# Mutating a nanobody against the histidine utilization repressor

The target was the histidine utilization repressor from Enterobacteriaceae.

Target sequence: MYSSRSRSAPAPFYETVKQDICKKIADGVWQPHDRIPSEAELVAQYGFSRMTINRALRELTDEGWLVRLQGVGTFVAEPKRPVRAV

Starting nanobody, numbered sequentially along the chain: QVQLQESGGGLVQAGGSLRLSCAASGSTFRIIFTGWYRQAPGKEREQVAGILSNGSTYYADSVKGRFTISRDNDTVYLQMNSLKPEDTAVYYCAAVVRDRYTYNLYPVYWGQGTQVTVSS

This is the structural model for those sequences.
Amino acid sequence: MYSSRSRSAPAPFYETVKQDICKKIADGVWQPHDRIPSEAELVAQYGFSRMTINRALRELTDEGWLVRLQGVGTFVAEPKRPVRAV
Amino acid sequence: QVQLQESGGGLVQAGGSLRLSCAASGSTFRIIFTGWYRQAPGKEREQVAGILSNGSTYYADSVKGRFTISRDNDTVYLQMNSLKPEDTAVYYCAAVVRDRYTYNLYPVYWGQGTQVTVSS
Repeated sequence: MYSSRSRSAPAPFYETVKQDICKKIADGVWQPHDRIPSEAELVAQYGFSRMTINRALRELTDEGWLVRLQGVGTFVAEPKRPVRAV
Repeated sequence: QVQLQESGGGLVQAGGSLRLSCAASGSTFRIIFTGWYRQAPGKEREQVAGILSNGSTYYADSVKGRFTISRDNDTVYLQMNSLKPEDTAVYYCAAVVRDRYTYNLYPVYWGQGTQVTVSS
């Protein structure tokens, strides 16, 4: 019960990427239908592995924040139709 | 539905220019993004440039400063300057459409491609 506020490990890198992307969307830096940087561009920007970036994008897509169109790009999802909880 | 027709490809000498056109027809007001993609023999298709319905643009690093994407009505253009032999490829346009009925569904429509050949 009285565990310290420090945890045994920091948040996984993919969770950090997810939080940052969600913040950009929430703050309006990226608007609905905007193209976000590619996996390769995000790898270069964050300095994390491709597997880490891919997991973050996959989870955000599953959660309804993003639309991934293979061979085309990744886009910010349109808001306001609660197809799934976000 | 959206139909796309590419045109403007051909043979050009290195250092030359070409202008590709992607004419869209059908339910074009639902297009949120149009992109140009290219595929050289034995290589994977790569994104070259794109334009959002709001006018924002994207360019691959390999073409920045040489290629310009623009839109006039239902036609998207790719102006290709300072062409190099490595730009030789089939160029495709693709349109991302917001589905009329299904939330968060974005069908993609492709053109048939136009050949660009840059000779040395």

All structures and binding outcomes here were predicted by computer rather than measured.

## 1. V96W and Y106L

With V96W and Y106L, the binder's predicted affinity fell sharply relative to the starting design. In the binder's CDR3, V96 had rested against the target's L69 and F75, while Y106 had hydrogen-bonded to target H33 and covered V67 and L69. The mutant could not be placed reliably. Tryptophan may have crowded this greasy strand surface, and leucine could not supply tyrosine's hydrogen bond.

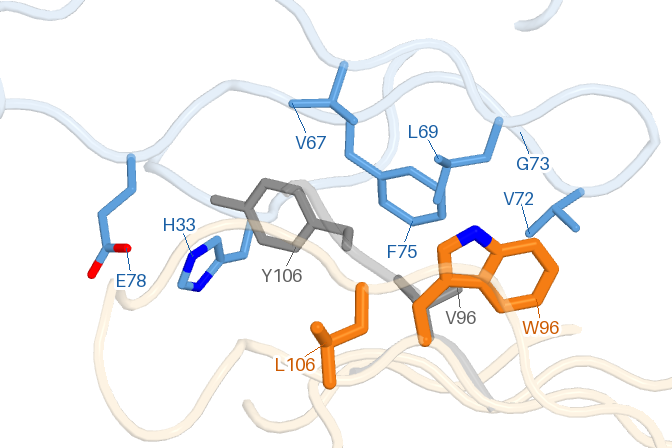
Y106L and V96W laid onto the earlier pose near target H33, V67, L69 and F75, with old side chains gray, new ones orange and target residues blue. Only one of the repeated predictions is pictured each time, with dashes for its possible hydrogen bonds; the discussion ignores those that don't recur across predictions.

## 2. Y103R and Y106T

Making Y103R and Y106T was predicted to compromise binding. The binder's Y103, also in CDR3, had lain against target E78 and P79 and hydrogen-bonded to the E78 backbone. No dependable pose emerged, but removing both rings plausibly took away much of the loop's contact surface.

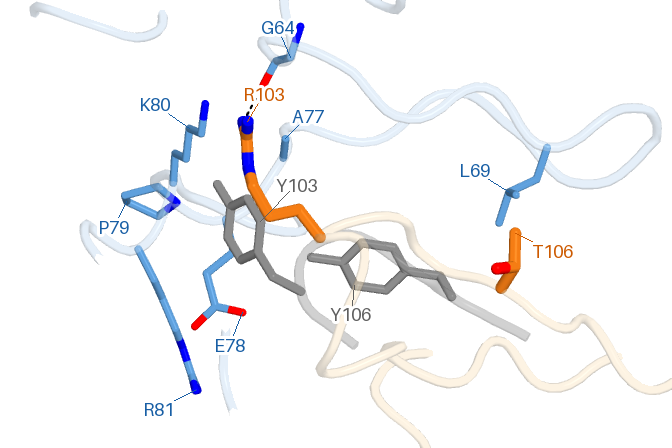
Y103R and Y106T with target L69, E78, P79 and R81.

## 3. L52S

Set against the running best, L52S outperformed it in the predictions and was carried forward. The binder's CDR2 leucine had pressed against target D34, an awkward pairing of hydrocarbon and charge. Serine only grazed target H33 and D34, but the binder's N54 gained a hydrogen bond to D34. The smaller side chain probably let a polar neighbor reach the carboxylate.

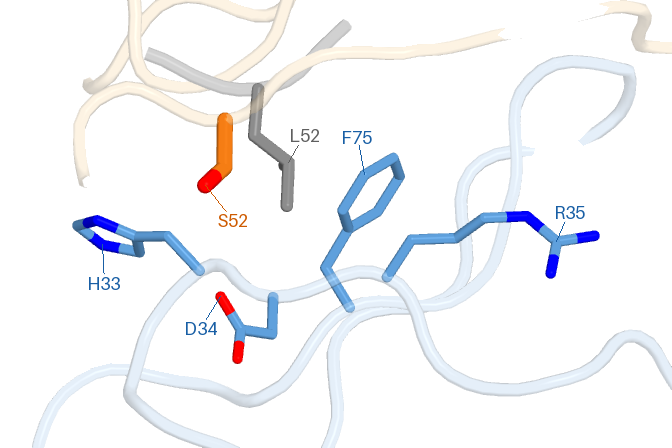
L52S beside target H33, D34 and R35.

## 4. I32V and S56N

The I32V and S56N mutations boosted predicted affinity, and both were kept. In CDR1, the binder's V32 met target H33 as isoleucine had. In CDR2, S56 had only brushed target D34, whereas the longer N56 lay against it and formed a hydrogen bond. The binder's N54 also gained contact with target Q31 and a hydrogen bond to the P32 backbone. A better polar fit seemed likely, although neither mutation was tested alone.

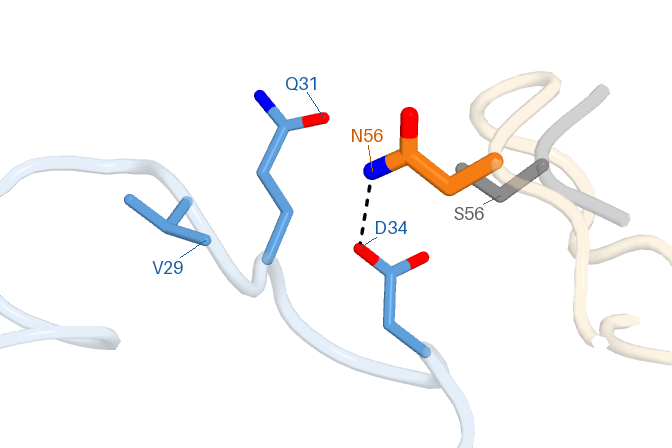
S56N near target Q31 and D34.

## 5. V32E and F33Y

In the V32E and F33Y mutant, the modelled hold on the target was weaker. The binder's Y33 kept phenylalanine's contacts with target R35 and F75. Its E32 formed a hydrogen bond to target H33, but the binder's Y106 lost its own bond to that histidine. Glutamate may have displaced a better partner.

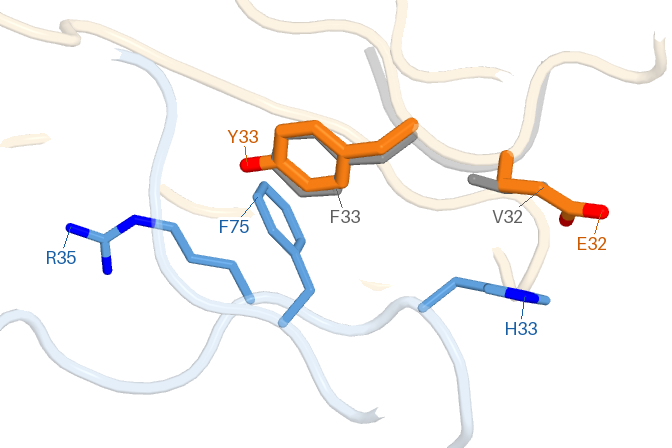
F33Y and V32E with target H33, R35 and F75.

## 6. F33L, V96F and N104W

With F33L, V96F and N104W in place, predicted binding fell steeply. The binder's F33 had lain against target R35 and F75, V96 had touched L69, and N104 in CDR3 had skimmed V67 and A77. The mutant's position on the target was uncertain. Losing the CDR1 ring or adding bulk to CDR3 could each have been responsible.

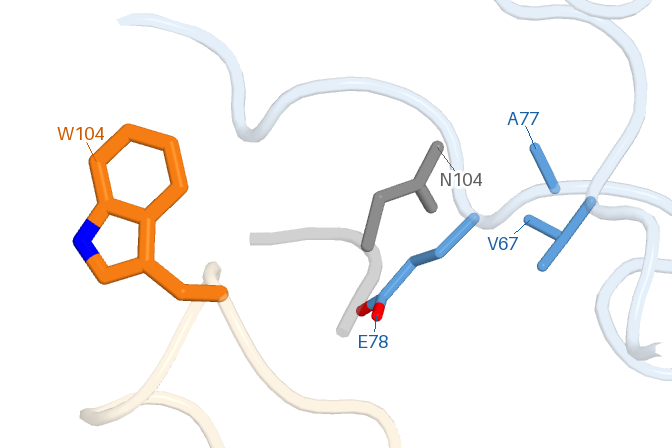
N104W laid onto the earlier pose near target V67, A77 and E78.

## 7. N54S and N104G

With N54S and N104G, predicted affinity stayed about where it was, and neither was kept. The binder's S54 preserved the target Q31 contact and D34 hydrogen bond, but dropped the bond to the P32 backbone. G104 gave up asparagine's faint contacts. Meanwhile, the binder's Y58 gained a hydrogen bond to target R35 and Y103 gained contact with E78, perhaps offsetting these losses.

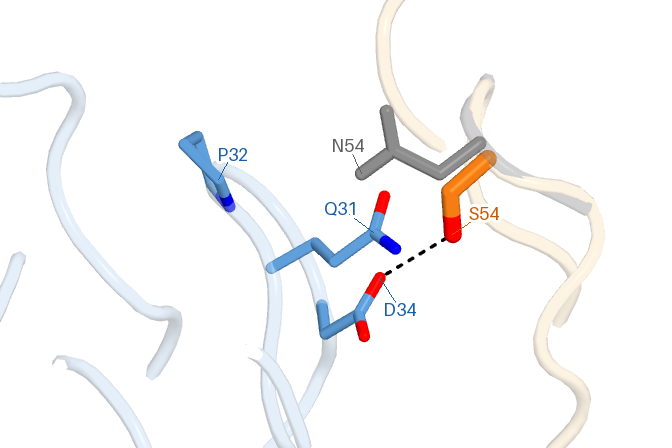
N54S beside target Q31, P32 and D34.

## 8. S52V, N54Q and Y106V

Introducing S52V, N54Q and Y106V was expected to compromise binding severely. In the running best, the binder's S52 and N54 both hydrogen-bonded to target D34, and Y106 to target H33. Valine could make neither side-chain bond, and glutamine moved the amide farther out. No trustworthy complex was obtained, possibly because CDR2 and CDR3 were disturbed together.

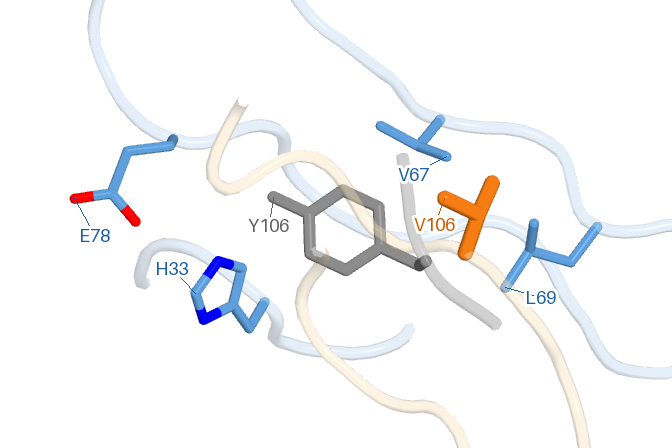
Y106V with target H33, V67 and L69.

## 9. N54S

Compared with the running best, N54S alone roughly matched it in the predictions and was not adopted. The binder's serine again retained the target Q31 contact and D34 hydrogen bond while losing the bond to the P32 backbone. That backbone bond therefore appeared dispensable.

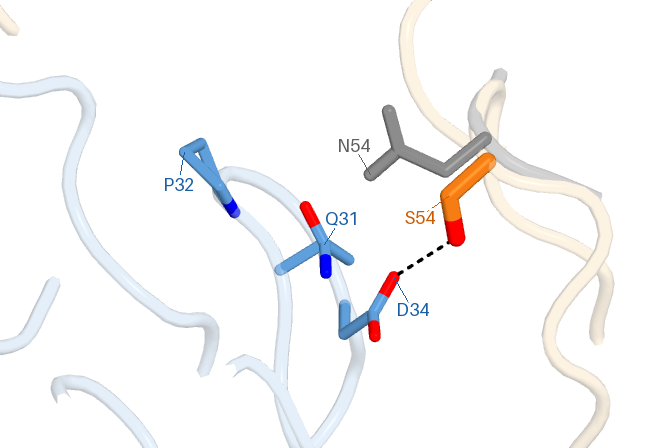
N54S with target Q31, P32 and D34.

## 10. V32A, S52E and N104D

The V32A, S52E and N104D mutations badly compromised predicted affinity. The binder's V32 had touched target H33, S52 had bonded to D34, and N104 had lightly met V67 and A77. The mutant had no convincing pose. Repulsion between the binder's E52 and target D34 was a plausible cause, although the shortened A32 or acidic D104 could have contributed.

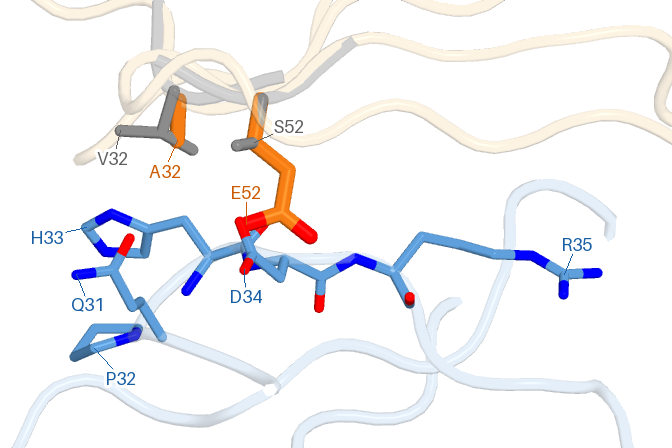
S52E and V32A laid onto the earlier pose near target H33 and D34.

## 11. F33Y, T57I and P107D

In the F33Y, T57I and P107D mutant, the predicted hold on the target was stronger, making it the running best. The binder's Y33 kept the contacts with target R35 and F75. Positions 57 in CDR2 and 107 in CDR3 made no lasting contact before or after.

Elsewhere, the binder's Y103 gained target R81, and N104 settled against V67 and A77. The hydrogen bonds from binder N56 to target D34 and from binder Y103 to the E78 backbone disappeared. Replacing proline may have let CDR3 adjust, but no mutation could be credited individually. Tyrosine's tolerance here did point toward V32E as the liability in mutant 5.

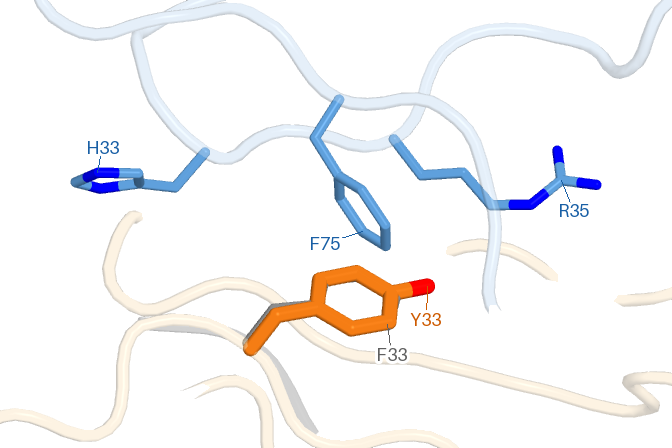
F33Y beside target H33, R35 and F75.

## 12. S53Y, N54P and R98W

With S53Y, N54P and R98W in place, computed binding fell. In CDR2, the binder's Y53 lost serine's faint contact with target H33, and P54 only grazed Q31, giving up the hydrogen bonds to P32 and D34. In CDR3, W98 leaned on target H33 and E78 but forfeited arginine's salt bridge with E78. New contacts elsewhere, including a bond from binder Y106 to the E78 backbone, apparently did not repay these polar losses.

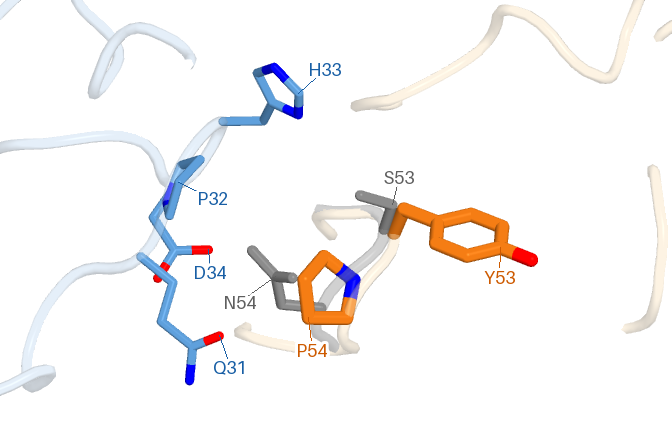
N54P and S53Y near target Q31, P32, H33 and D34.

## 13. Y33D, S52T and Y103R

With Y33D, S52T and Y103R, predicted affinity dropped sharply. The binder's Y33 had covered target R35 and F75, S52 had bonded to D34, and Y103 had spanned E78, K80 and R81. The pose was unreliable, so explanations remained tentative. Aspartate was a poor match for target F75, threonine added bulk by D34, and arginine brought positive charge toward K80 and R81.

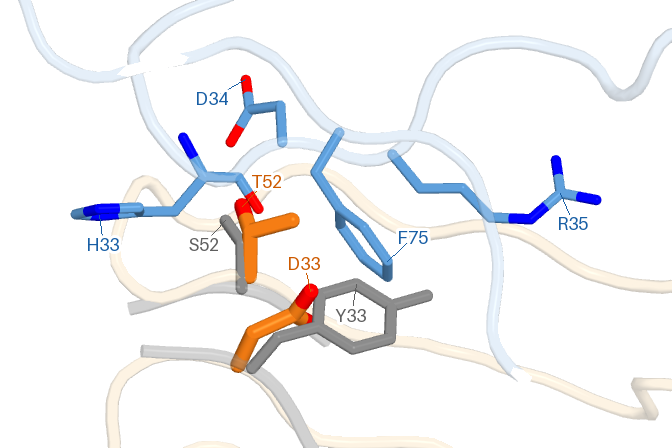
Y33D and S52T laid onto the earlier pose near target D34, R35 and F75.

## 14. S52T, Y103P and N104G

Making S52T, Y103P and N104G was predicted to impair binding greatly. The binder's T52 lacked serine's hydrogen bond to target D34, and N54 lost its contacts with Q31, P32 and D34, although N56 regained a bond to D34. Neither P103 nor G104 engaged the target, leaving behind their predecessors' contacts with V67, A77, E78, K80 and R81. Both loops seemed to have loosened.

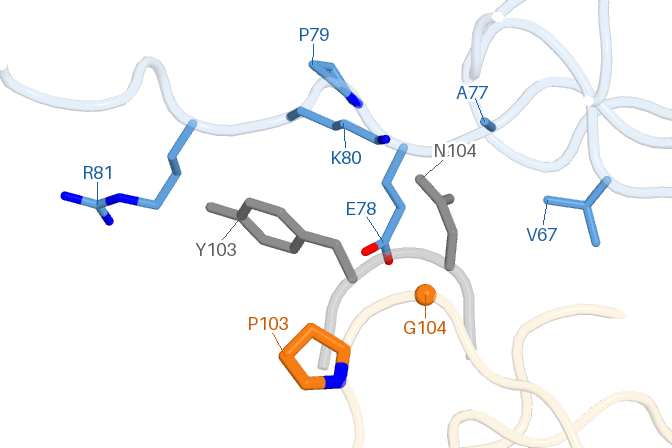
N104G and Y103P with target V67, A77, E78, K80 and R81.

## 15. Y106L and V108A

Against the running best, the Y106L and V108A mutant underperformed in the predictions. The binder's L106 still covered target V67 and L69 but lost H33, including the hydrogen bond. Farther along CDR3, A108 touched target V72 as valine had. The binder's N104 also lost V67, A77 and its bond to the E78 backbone. Leucine seemed to fill only tyrosine's hydrophobic role, although V108A may have shared the cost.

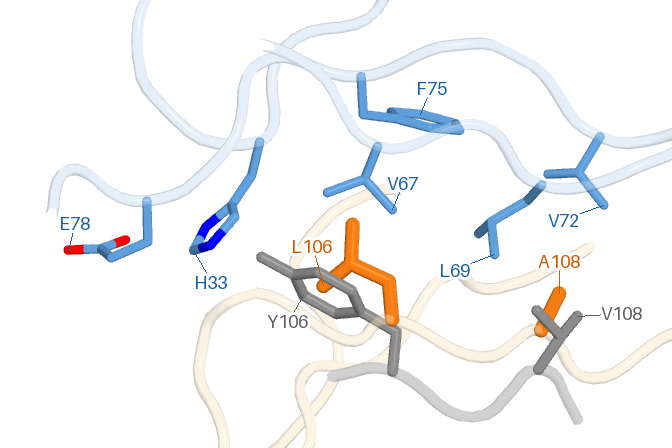
Y106L and V108A with target H33, V67, L69 and V72.

## 16. Y33T, Y103L and N104Y

The Y33T, Y103L and N104Y mutations greatly reduced predicted affinity. The binder's T33 kept target F75 but lost R35, L103 only skimmed E78 and P79, and Y104 made no lasting contact. The binder's Y58 also lost a hydrogen bond to target E41. Smaller side chains apparently could not replace the rings, and a tyrosine one position along did not compensate.

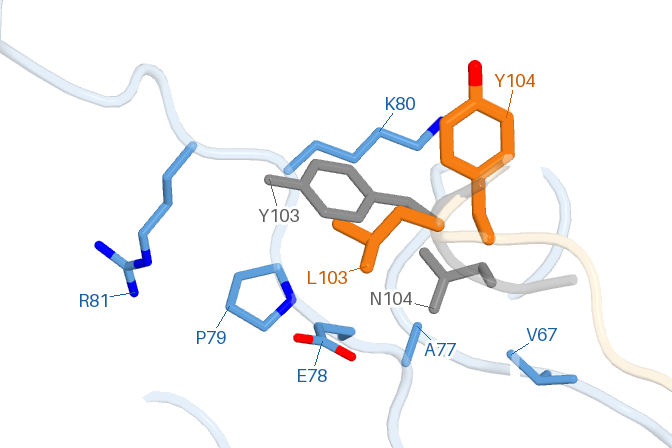
Y103L and N104Y near target V67, A77, E78 and P79.

## 17. D99S

In the D99S mutant, the modelled hold on the target was essentially unchanged, and the running best stood. Neither aspartate nor serine at this CDR3 position engaged the target consistently, which probably explained why removing the charge mattered so little.

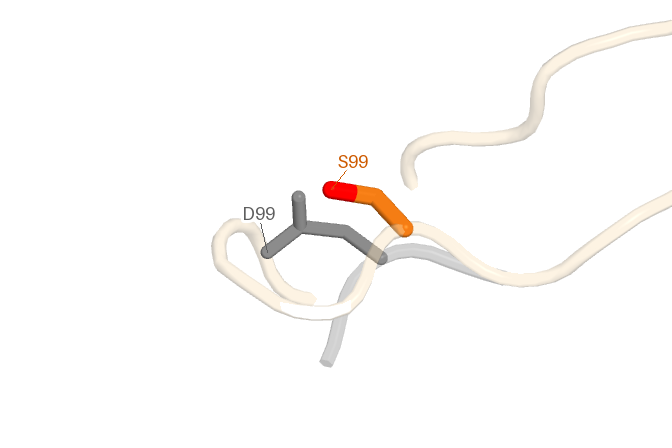
D99S, with no target residue near enough to be drawn.

## 18. N54S and N104G

With N54S and N104G in place on the newer running best, predicted binding stayed about level, and neither was kept. The binder's S54 again held target Q31 and D34. G104 surrendered contacts with target V67, A77 and E78, including the backbone hydrogen bond. However, the binder's Y103 gained contact and a backbone bond with target P79, and V96 gained F75. The N104 contacts thus looked replaceable.

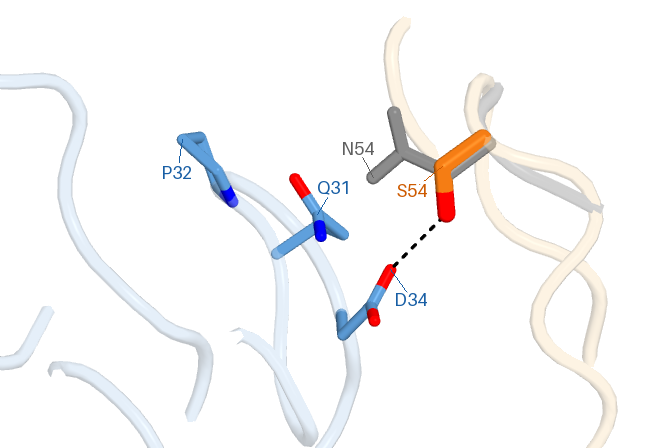
N54S next to target Q31, P32 and D34.

## 19. Y33Q

With Y33Q, predicted affinity fell steeply. The binder's glutamine still touched target F75 but no longer R35. Elsewhere, binder S52, N54 and N104 lost close contact with target D34, Q31 and E78, respectively. An aromatic ring can lie against both arginine and phenylalanine, and this lone mutation suggested that such a ring also steadied the surrounding interface.

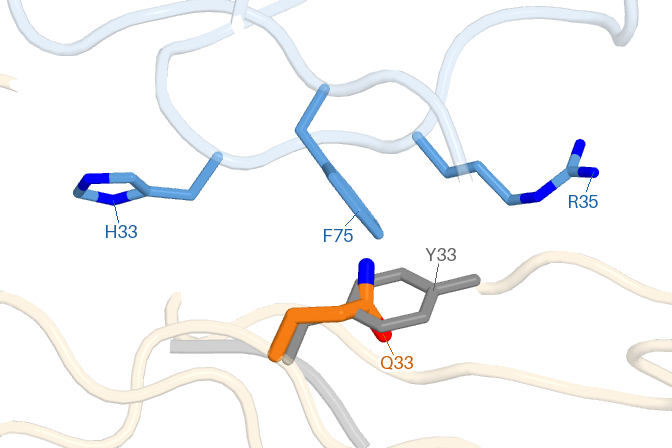
Y33Q beside target H33, R35 and F75.

## The best design and what the predictions favored

Mutant 11 was the overall best, predicted to bind far better than the start and with a confidently modelled interface. It carried I32V, F33Y, L52S, S56N, T57I and P107D.

Final sequence: QVQLQESGGGLVQAGGSLRLSCAASGSTFRIVYTGWYRQAPGKEREQVAGISSNGNIYYADSVKGRFTISRDNDTVYLQMNSLKPEDTAVYYCAAVVRDRYTYNLYDVYWGQGTQVTVSS

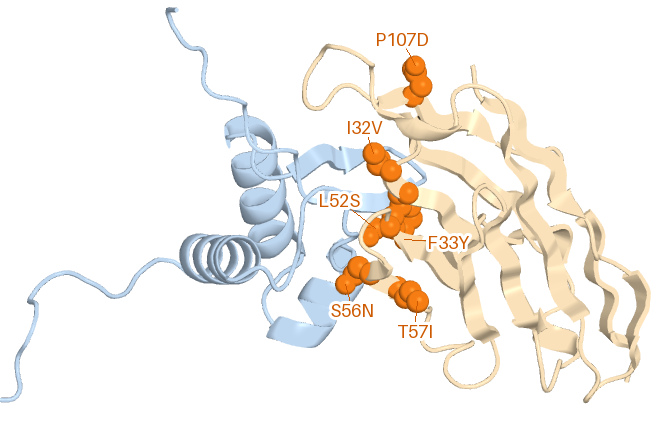
The final complex, with the target pale blue, the binder pale orange and side chains that differ from the start shown as orange spheres.

The predictions favored an aromatic residue at binder position 33, against target R35 and F75, and small polar residues around target D34: serine at 52, asparagine or serine at 54, and possibly asparagine at 56. They also favored Y106, joining target H33 to V67 and L69, and Y103 along the target's E78 to R81 loop. Every mutant replacing either tyrosine fared worse, though always alongside other mutations.

The best model also had the binder's V32 against target H33, V96 against L69, V108 against V72 and R98 paired with E78. Binder Y58 bonded to target E41, and the untested framework residues Y37 and Q47 bonded to the V72 backbone and R35. Binder positions 99 and 104 tolerated serine and glycine, respectively.

The clearest things to avoid in the binder were leucine at 52 and the loss of the ring at 33. Combined mutants also argued, less directly, against other side chains larger than serine at 52, glutamate at 32, proline at 54 and aromatic bulk at 96 or 104.